How substitutions in a three-digit-free minibinder changed its predicted fit to a VWFA domainThe surface covered by the binder was a patch of two helices and their neighboring loops on the VWFA domain-containing protein from Flavihumibacter. The binder was a 91-residue minibinder. Everything here, structures and binding effects alike, was computed with a model and not measured at the bench.

Target sequence: MPKIFNLIILDESGSMASMKLGTISAFNELIQSIRASLKKNTELEQWLLFYTFNSSGIKERIPLQVVDHPLELDEDSYQPDNMTPLFDAIGHACNKLRYAIEKESEPKVLVTILTDGAENDSREFTLATIANMTAQLEKQGWTFTYMGANQDSFSVAKSLNIKNASNWSFNEEGLKNMMLKENHARMRYYDRAVQKQENKVEPNYFDDDKKETD

Starting binder: HLDLPADLDELTPAERAVVEALRRALRRRGEEPTNASFRRFLERAIEQFGDLDPDAEAPEGEDADDLLDFLVGLSKREREAARRIYRRLRQ

Here is the predicted structure of the unmutated complex.
């Protein structure tokens, strides 16, 4: 039976404050997508590990668990503030998951990084270390996706060896449009996992399948 | 007389994390976790990555991926602990 491990890493730095409600909605839509995939295919087993991060901590909001009940983020639990230790968040969260699933023979892992800003507060991991980590984990069947809101999002993702990047405009409409794109990509990813496709990096995560009308 | 695979109570949290990472790396290679195999693995990591530096340029080699995978999975504090463990294992 295919198992999918979802790691969501959500920026909770101060610059996200103006997008608080939209970001809460975006997370809850990701959970709805995971839960929709389970209704579509009873063979599928979905796991979630969820972190938020700012300079006050890299916080495990949802410990690694099977997704079999509603999980939500709300205004009390999402409190944007402080700086952006992006590399430390990625390093810490990925290490937690890789050790937690070390007995899985061919784990299928989808990492989702949603941020609006550049790195400015990491102390434990460097850019080079994270780039090497993502490359190593991709060889092990992990897919990394990066949704950034600054003009350099593709440059940041490239520097991290993350091929699946998309930029969103830093406003309510931009985030909504990004989440529609992400929802389609995520459901395609789950459909391929159910069809027993190879456990390889997904280099076209954000690209639409060619559902040709012609 | 210290048996690192077995004597976890004698270790700091960072040293314990390193021993667990070593166990994982050796089991993926089909090797038994012993003081000797830990020492050999750490020696190869130091040889290939310049004192356990995951940011160093490393040559390609048959076990370079395993060594890099081990190193990128350690925080800065844990890499410092790995150096302490290696010194203990050298005698």
């Amino acid at each position: 039976m295919p198992k999918i491990f979802n790691l969501i890493i959500l920026d909770e730095s101060g610059s996200m404050a103006s997008m608080k409600l939209g970001t809460i909605s975006a997370f809850n839509e990701l959970i709805q997508s995971i839960r929709a995939s389970l209704k579509k295919n009873t063979e599928l087993e979905q796991w979630l590990l969820f972190y938020t991060f700012n300079s006050s901590g890299i916080k495990e909001r949802i410990p690694l668990q099977v997704v079999d009940h509603p999980l939500e983020l709300d205004e009390d639990s999402y409190q944007p503030d402080n700086m952006t230790p992006l590399f430390d968040a990625i390093g810490h969260a990925c290490n937690k998951l890789r050790y937690a699933i070390e007995k899985e023979s061919e784990p299928k892992v989808l990492v989702t990084i949603l941020t609006d800003g550049a790195e400015n507060d990491s102390r434990e991991f460097t850019l080079a270390t994270i780039a090497n980590m993502t490359a190593q984990l991709e060889k092990q069947g992990w897919t990394f996706t990066y949704m950034g809101a600054n003009q350099d999002s593709f440059s940041v993702a490239k520097s991290l060896n993350i091929k699946n990047a998309s930029n969103w405009s830093f406003n309510e409409e931009g985030l909504k449009n990004m989440m529609l794109k992400e929802n389609h990509a995520r459901m395609r990813y789950y459909d391929r996992a159910v069809q027993k496709q190879e456990n390889k990096v997904e280099p076209n995560y954000f690209d639409d399948d060619k559902k040709e009308t012609d | 007389h210290l048996d690192l695979p077995a004597d976890l109570d004698e270790l700091t949290p960072a040293e314990r994390a390193v021993v667990e990472a070593l166990r994982r790396a050796l089991r993926r290679r089909g090797e038994e976790p012993t003081n000797a195999s830990f020492r050999r693995f750490l020696e190869r990591a130091i040889e290939q990555f310049g004192d356990l530096d995951p940011d160093a340029e490393a040559p390609e080699g048959e076990d370079a991926d395993d060594l890099l995978d081990f190193l990128v999975g350690l925080s800065k504090r844990e890499r410092e602990a790995a150096r302490r463990i290696y010194r203990r294992l050298r005698q």

On the target, one helix offered Asn95, Arg98 and Tyr99, and another ran from Ala128 to Gln140. Loops added Glu102, Lys103 and the stretch from Arg123 to Thr126. It was a mostly polar patch, with basic and acidic side chains close together and one exposed tyrosine. In the starting model, the binder's helix 3 lay along much of it: Asp65 paired with target Lys139, Asp69 with target Arg98, and Leu68 and Val72 rested on target Asn132. Helix 1 placed Arg24 beside Tyr99, and a loop brought Asp55 to Thr126 and Thr129. This design was the first template.

1. The first variant carried leucine 74 to serine, in the loop after helix 3. The change seemed to hurt predicted binding. Leu74 had made only slight contact with target Asn95 and Phe125, and the serine could not be placed reliably. A likely reason is that serine, smaller and more polar, gave up what little greasy contact there was. The template stayed as it was.

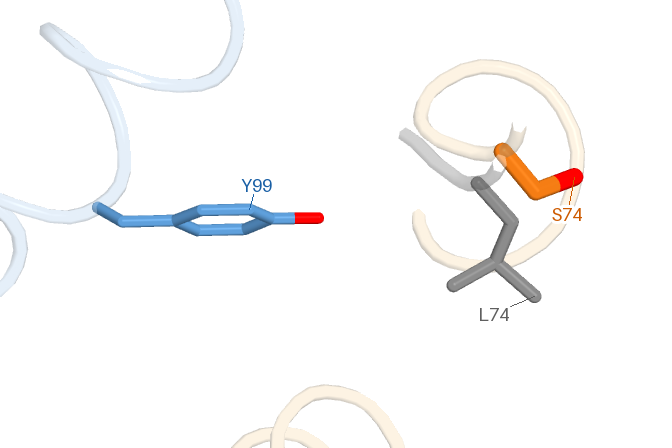
Leucine 74 to serine in close-up, with the old side chain gray, the new one orange and the target's Tyr99 blue. Each close-up shows one of several predicted models, with close polar atoms joined by dashes; the description keeps to bonds found in a majority of the models.

2. The next variant paired arginine 28 to threonine, in helix 1, with aspartate 65 to alanine, in helix 3. In terms of predicted binding, the pair was a step backward from the template. Arg28 had only grazed target Gln140, whereas Asp65 had formed a salt bridge with target Lys139. Alanine has no charge to offer that lysine, which may explain the loss, but the pair alone could not say which substitution was responsible. The template was kept.

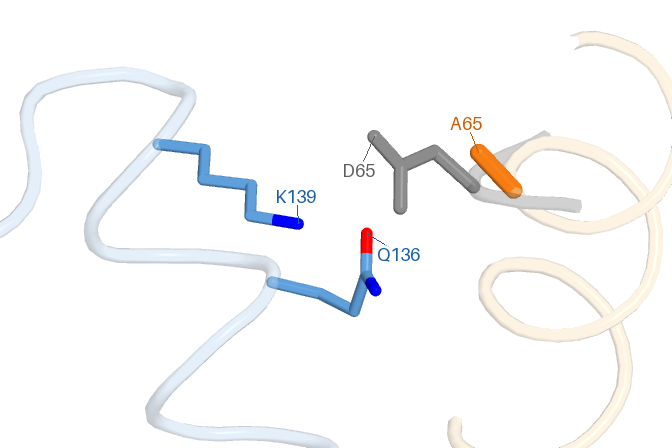
Aspartate 65 to alanine, shown with target residues Gln136 and Lys139.

3. Here aspartate 65 to serine stood alone. What it did, basically, was reduce predicted binding. The salt bridge with target Lys139 was gone, and the serine had no dependable position. Serine is polar but short and uncharged, so it was probably a poor stand-in for aspartate opposite a lysine. The template did not change.

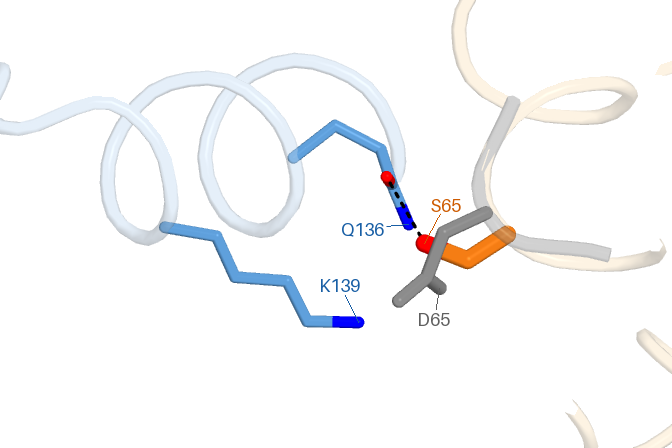
Aspartate 65 to serine, shown with target residues Gln136 and Lys139.

4. Arginine 24 to tyrosine, in helix 1, came next. Binding to the target was what was examined, and the predicted result was a large gain over the template. Arg24 had lain against target Tyr99 but close to Arg98, a like charge. Tyr24 contacted Arg98, Tyr99 and Glu102. The likely reason is that an uncharged aromatic ring removed the repulsion and still suited the target's tyrosine. Elsewhere, Ser75 gained contact with Glu124, while Pro54 and Leu68 lost contacts with Thr129 and Asn132. This variant became the new template.

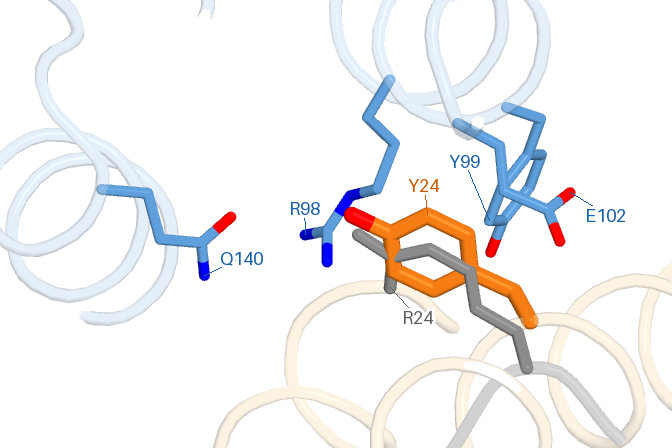
Arginine 24 to tyrosine, shown with target residues Arg98, Tyr99, Glu102 and Gln140.

5. On that template, tyrosine 24 to arginine was combined with phenylalanine 38 to isoleucine, in helix 2. Here's what the pair did to this binder: it lowered predicted affinity, and by a lot. Arg24 again sat near target Arg98 and touched Tyr99, now with a hydrogen bond to Gln140, but the contact with Glu102 was lost. Glu20 also let go of Tyr99. Returning like charge to Arg98 fits the drop, although residue 38, which had no steady target contact before or after, may have contributed. Tyr24 stayed in the template.

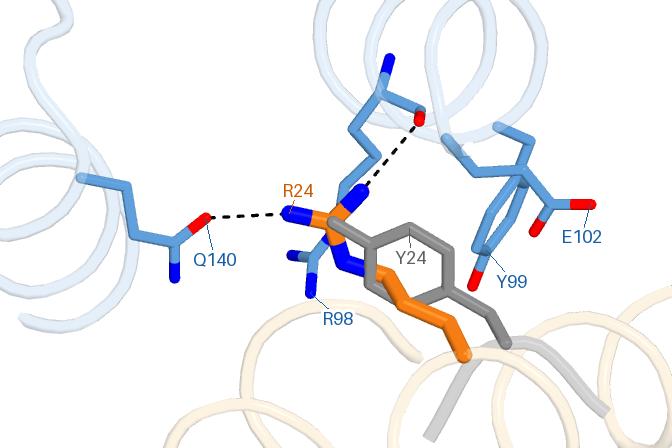
Tyrosine 24 to arginine, shown with target residues Arg98, Tyr99, Glu102 and Gln140.

6. Glycine 73 to leucine, at the end of helix 3, was joined with serine 75 to alanine, in the loop beyond it. The double change seemed to hurt predicted binding badly. Gly73 had given a backbone hydrogen bond to target Asn95, and Ser75 had touched Glu124 and Phe125; neither replacement could be placed with any assurance. Leucine adds bulk where glycine has no side chain, which may have disturbed the close approach. The two effects were not separated, and the template held.

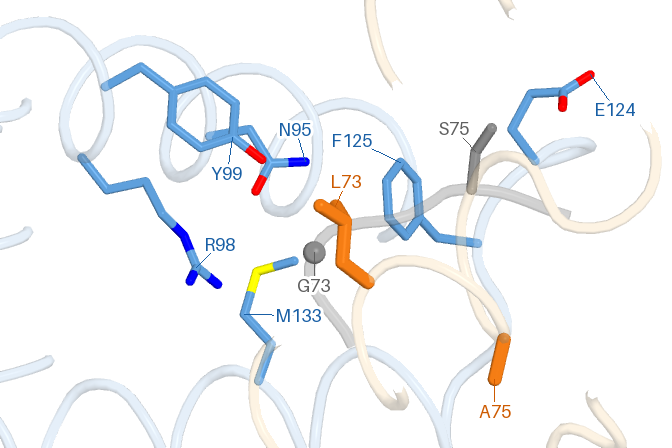
Glycine 73 to leucine and serine 75 to alanine, laid onto the earlier design's pose, with target residues Asn95, Arg98, Tyr99, Glu124, Phe125 and Met133.

7. Leucine 74 came up again, this time as leucine 74 to tyrosine. In terms of predicted binding, it was a long step backward from the template. The leucine had touched target Phe125 only lightly, and the tyrosine's position was unclear. Tyrosine is much larger, so crowding is a reasonable guess. The template still carried Leu74.

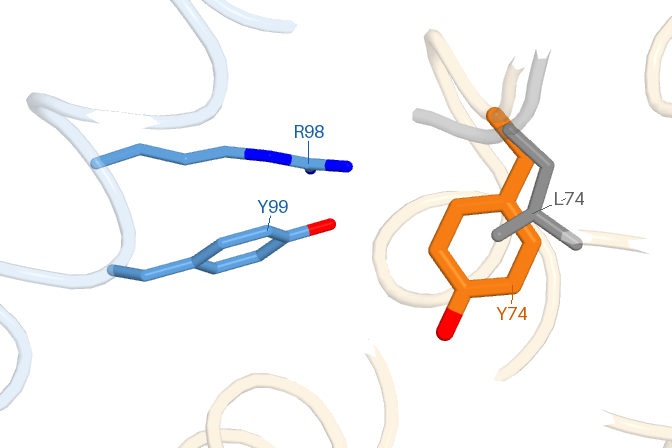
Leucine 74 to tyrosine, shown with target residues Arg98 and Tyr99.

8. Alanine 56 to isoleucine changed the loop right after Asp55. What it did, basically, was boost predicted binding. Neither the alanine nor the isoleucine had a steady contact with the target. Leu68, over in helix 3, regained its contact with target Asn132, but that hardly accounts for the gain, and the contacts leave the cause open. Ile56 joined the template.

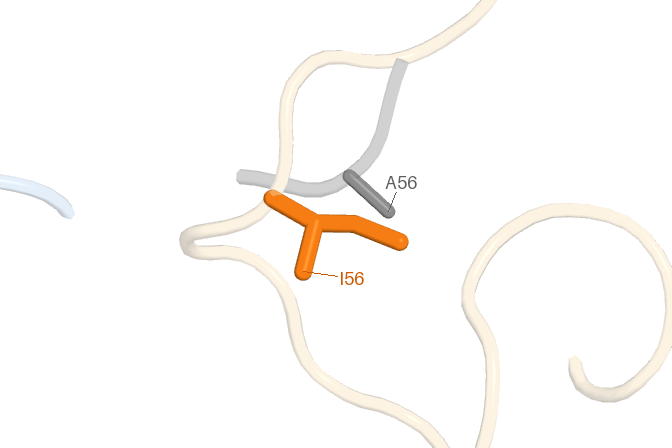
Alanine 56 to isoleucine, with no target residue close enough to be drawn.

9. Glutamate 20 to arginine, in helix 1, was made together with serine 37 to asparagine, in helix 2. Binding to the target was examined for the pair, and the predicted result was a gain over the template. Residue 20 lay against target Tyr99 both before and after, and residue 37 had no steady target contact in either form. The contacts therefore do not explain the gain, nor do they show which substitution brought it. Both entered the template.

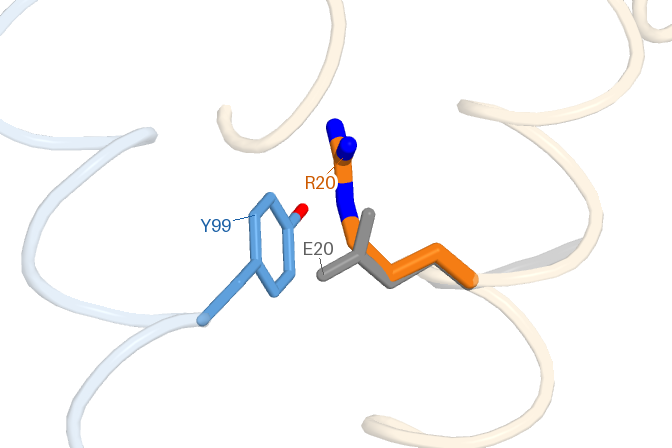
Glutamate 20 to arginine, shown with target residue Tyr99.

10. Alanine 21 to lysine, in helix 1, was tried with valine 72 to serine, in helix 3. Here's what the pair did to this binder: it lowered predicted affinity. Lys21 still touched target Tyr99. Ser72 kept Asn132 and Met133 but lost Thr129 and the backbone hydrogen bond to Asn95, and Arg20 and Gly73 lost their contacts with Tyr99. Serine's smaller, more polar side chain may have suited this spot less well, but Lys21 could share the blame. The template was unchanged.

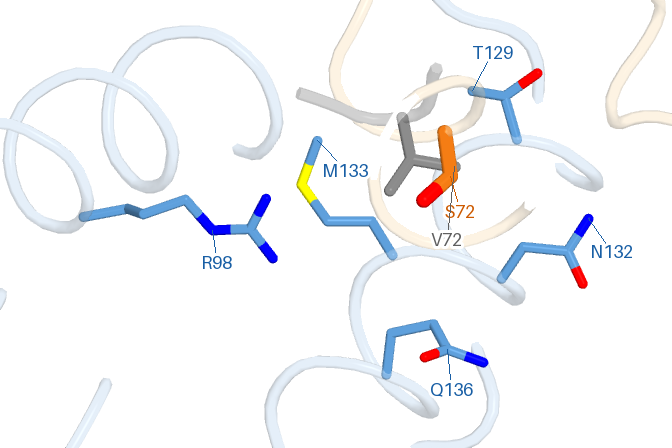
Valine 72 to serine, shown with target residues Arg98, Thr129, Asn132, Met133 and Gln136.

11. Aspartate 65 to asparagine was coupled with lysine 76 to glutamate, at the start of helix 4. The double change seemed to hurt predicted binding. Asp65 had bonded to target Gln136 and Lys139; Asn65 kept a hydrogen bond to Lys139 alone. Residue 76 held the same contacts with target Glu124, including its backbone hydrogen bonds. Even so, the substitution set an acid against an acid, a plausible source of repulsion. As a pair, the two could not be told apart, and the template stood.

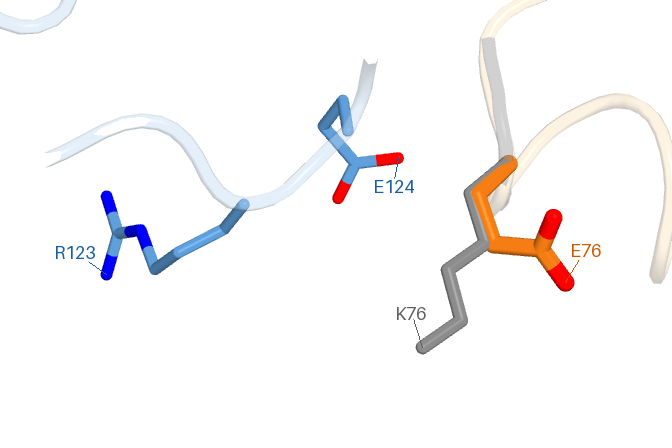
Lysine 76 to glutamate, shown with target residues Arg123 and Glu124.

12. Alanine 21 to phenylalanine was combined with glycine 73 to valine. In terms of predicted binding, this was a large step backward from the template. Ala21 had rested on target Tyr99, and Gly73 had made backbone hydrogen bonds to Asn95 and Tyr99; neither new side chain could be placed reliably. Both substitutions added bulk at a close-fitting spot, which may be the reason, though either could have done the harm. The template remained.

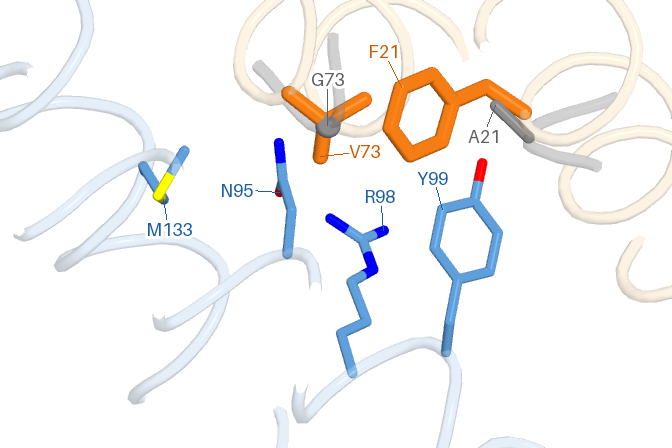
Glycine 73 to valine and alanine 21 to phenylalanine, shown with target residues Asn95, Arg98, Tyr99 and Met133.

13. Aspartate 69 to methionine altered the middle of helix 3. What it did, basically, was reduce predicted binding sharply. Asp69 had formed a salt bridge with target Arg98 and a hydrogen bond to Gln140. Met69 touched Arg98, Gln136 and Leu137 instead, and contacts from Ala21, Val72 and Gly73 fell away nearby. An uncharged side chain cannot replace an acid's pairing with arginine, and that probably outweighed the added greasy contact. Asp69 stayed.

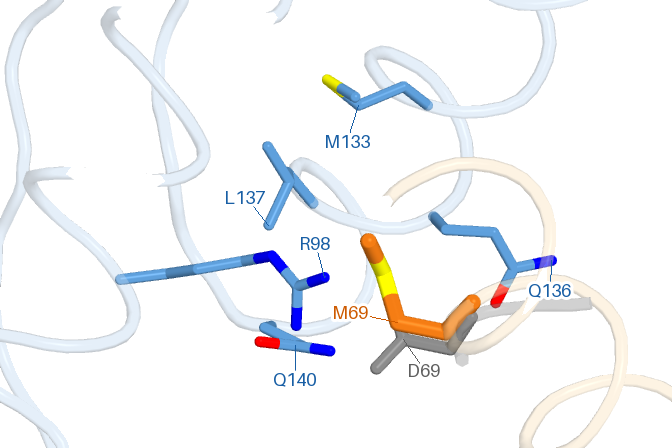
Aspartate 69 to methionine, shown with target residues Arg98, Met133, Gln136, Leu137 and Gln140.

14. Aspartate 65 to asparagine now appeared by itself. Binding to the target was examined, and the predicted result was near parity with the template. The salt bridge to target Lys139 became a hydrogen bond, and the one to Gln136 remained. Asparagine is close to aspartate in size and still polar, which may be why so little changed. It also points to glutamate 76 as the likelier cause of the earlier pair's loss. The template kept Asp65.

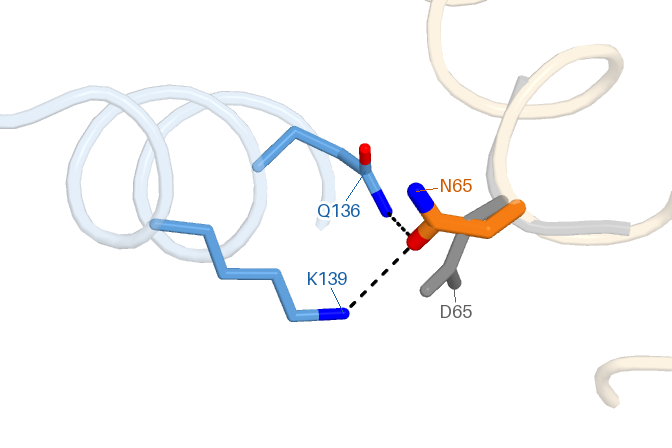
Aspartate 65 to asparagine, shown with target residues Gln136 and Lys139.

15. Valine 72 to alanine was a single substitution in helix 3. Here's what it did to this binder: it lowered predicted affinity. Ala72 kept target Asn132 and Met133 but lost Thr129 and the backbone hydrogen bond to Asn95, the same losses seen with serine. Ala21 and Gly73 also lost contacts with Tyr99. The smaller side chain probably left less greasy surface against the target. Val72 stayed in the template.

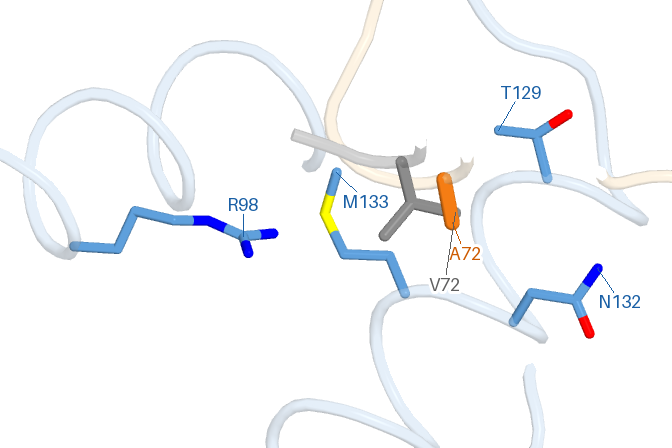
Valine 72 to alanine, shown with target residues Arg98, Thr129, Asn132 and Met133.

The best design overall was therefore the template formed by the ninth variant, with Arg20, Tyr24, Asn37 and Ile56. It was predicted to bind far better than the starting design.

Final binder: HLDLPADLDELTPAERAVVRALRYALRRRGEEPTNANFRRFLERAIEQFGDLDPDIEAPEGEDADDLLDFLVGLSKREREAARRIYRRLRQ

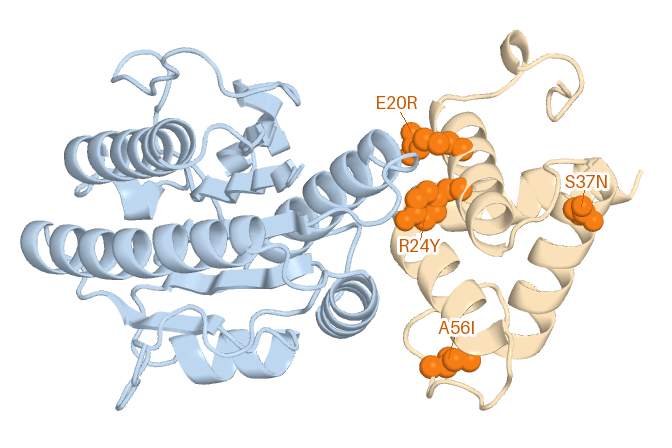
The whole final complex, with the target pale blue, the binder pale orange and the side chains that differ from the start as orange spheres.

So what does this target want from a binder? At position 24, facing target Arg98, Tyr99 and Glu102, the predictions favor an aromatic tyrosine over a positively charged arginine. Along helix 3, they favor an acid at 69 for target Arg98, where methionine did poorly. At 65, opposite Gln136 and Lys139, aspartate and asparagine looked equivalent, while serine was worse, as was alanine in a pair. Position 72 favors valine's greasy bulk over alanine, and probably over serine.

Where helix 3 ends, glycine 73 looks best left alone: both larger replacements came with heavy predicted losses, though each had a partner. Leucine suited position 74 better than either serine or tyrosine. At 76, lysine looks safer than glutamate beside target Glu124. Asp55, with its hydrogen bonds to Thr126 and Thr129, was never varied, so its importance is only presumed.

Some lessons stay open. Isoleucine 56 was predicted to help without touching the target, and arginine 20 and asparagine 37 helped only as a pair. Changes at alanine 21 always came with a partner. Overall, the predictions favor matching charge with opposite charge, keeping the tight spots small, and avoiding added positive charge beside Arg98 or negative charge beside Glu124.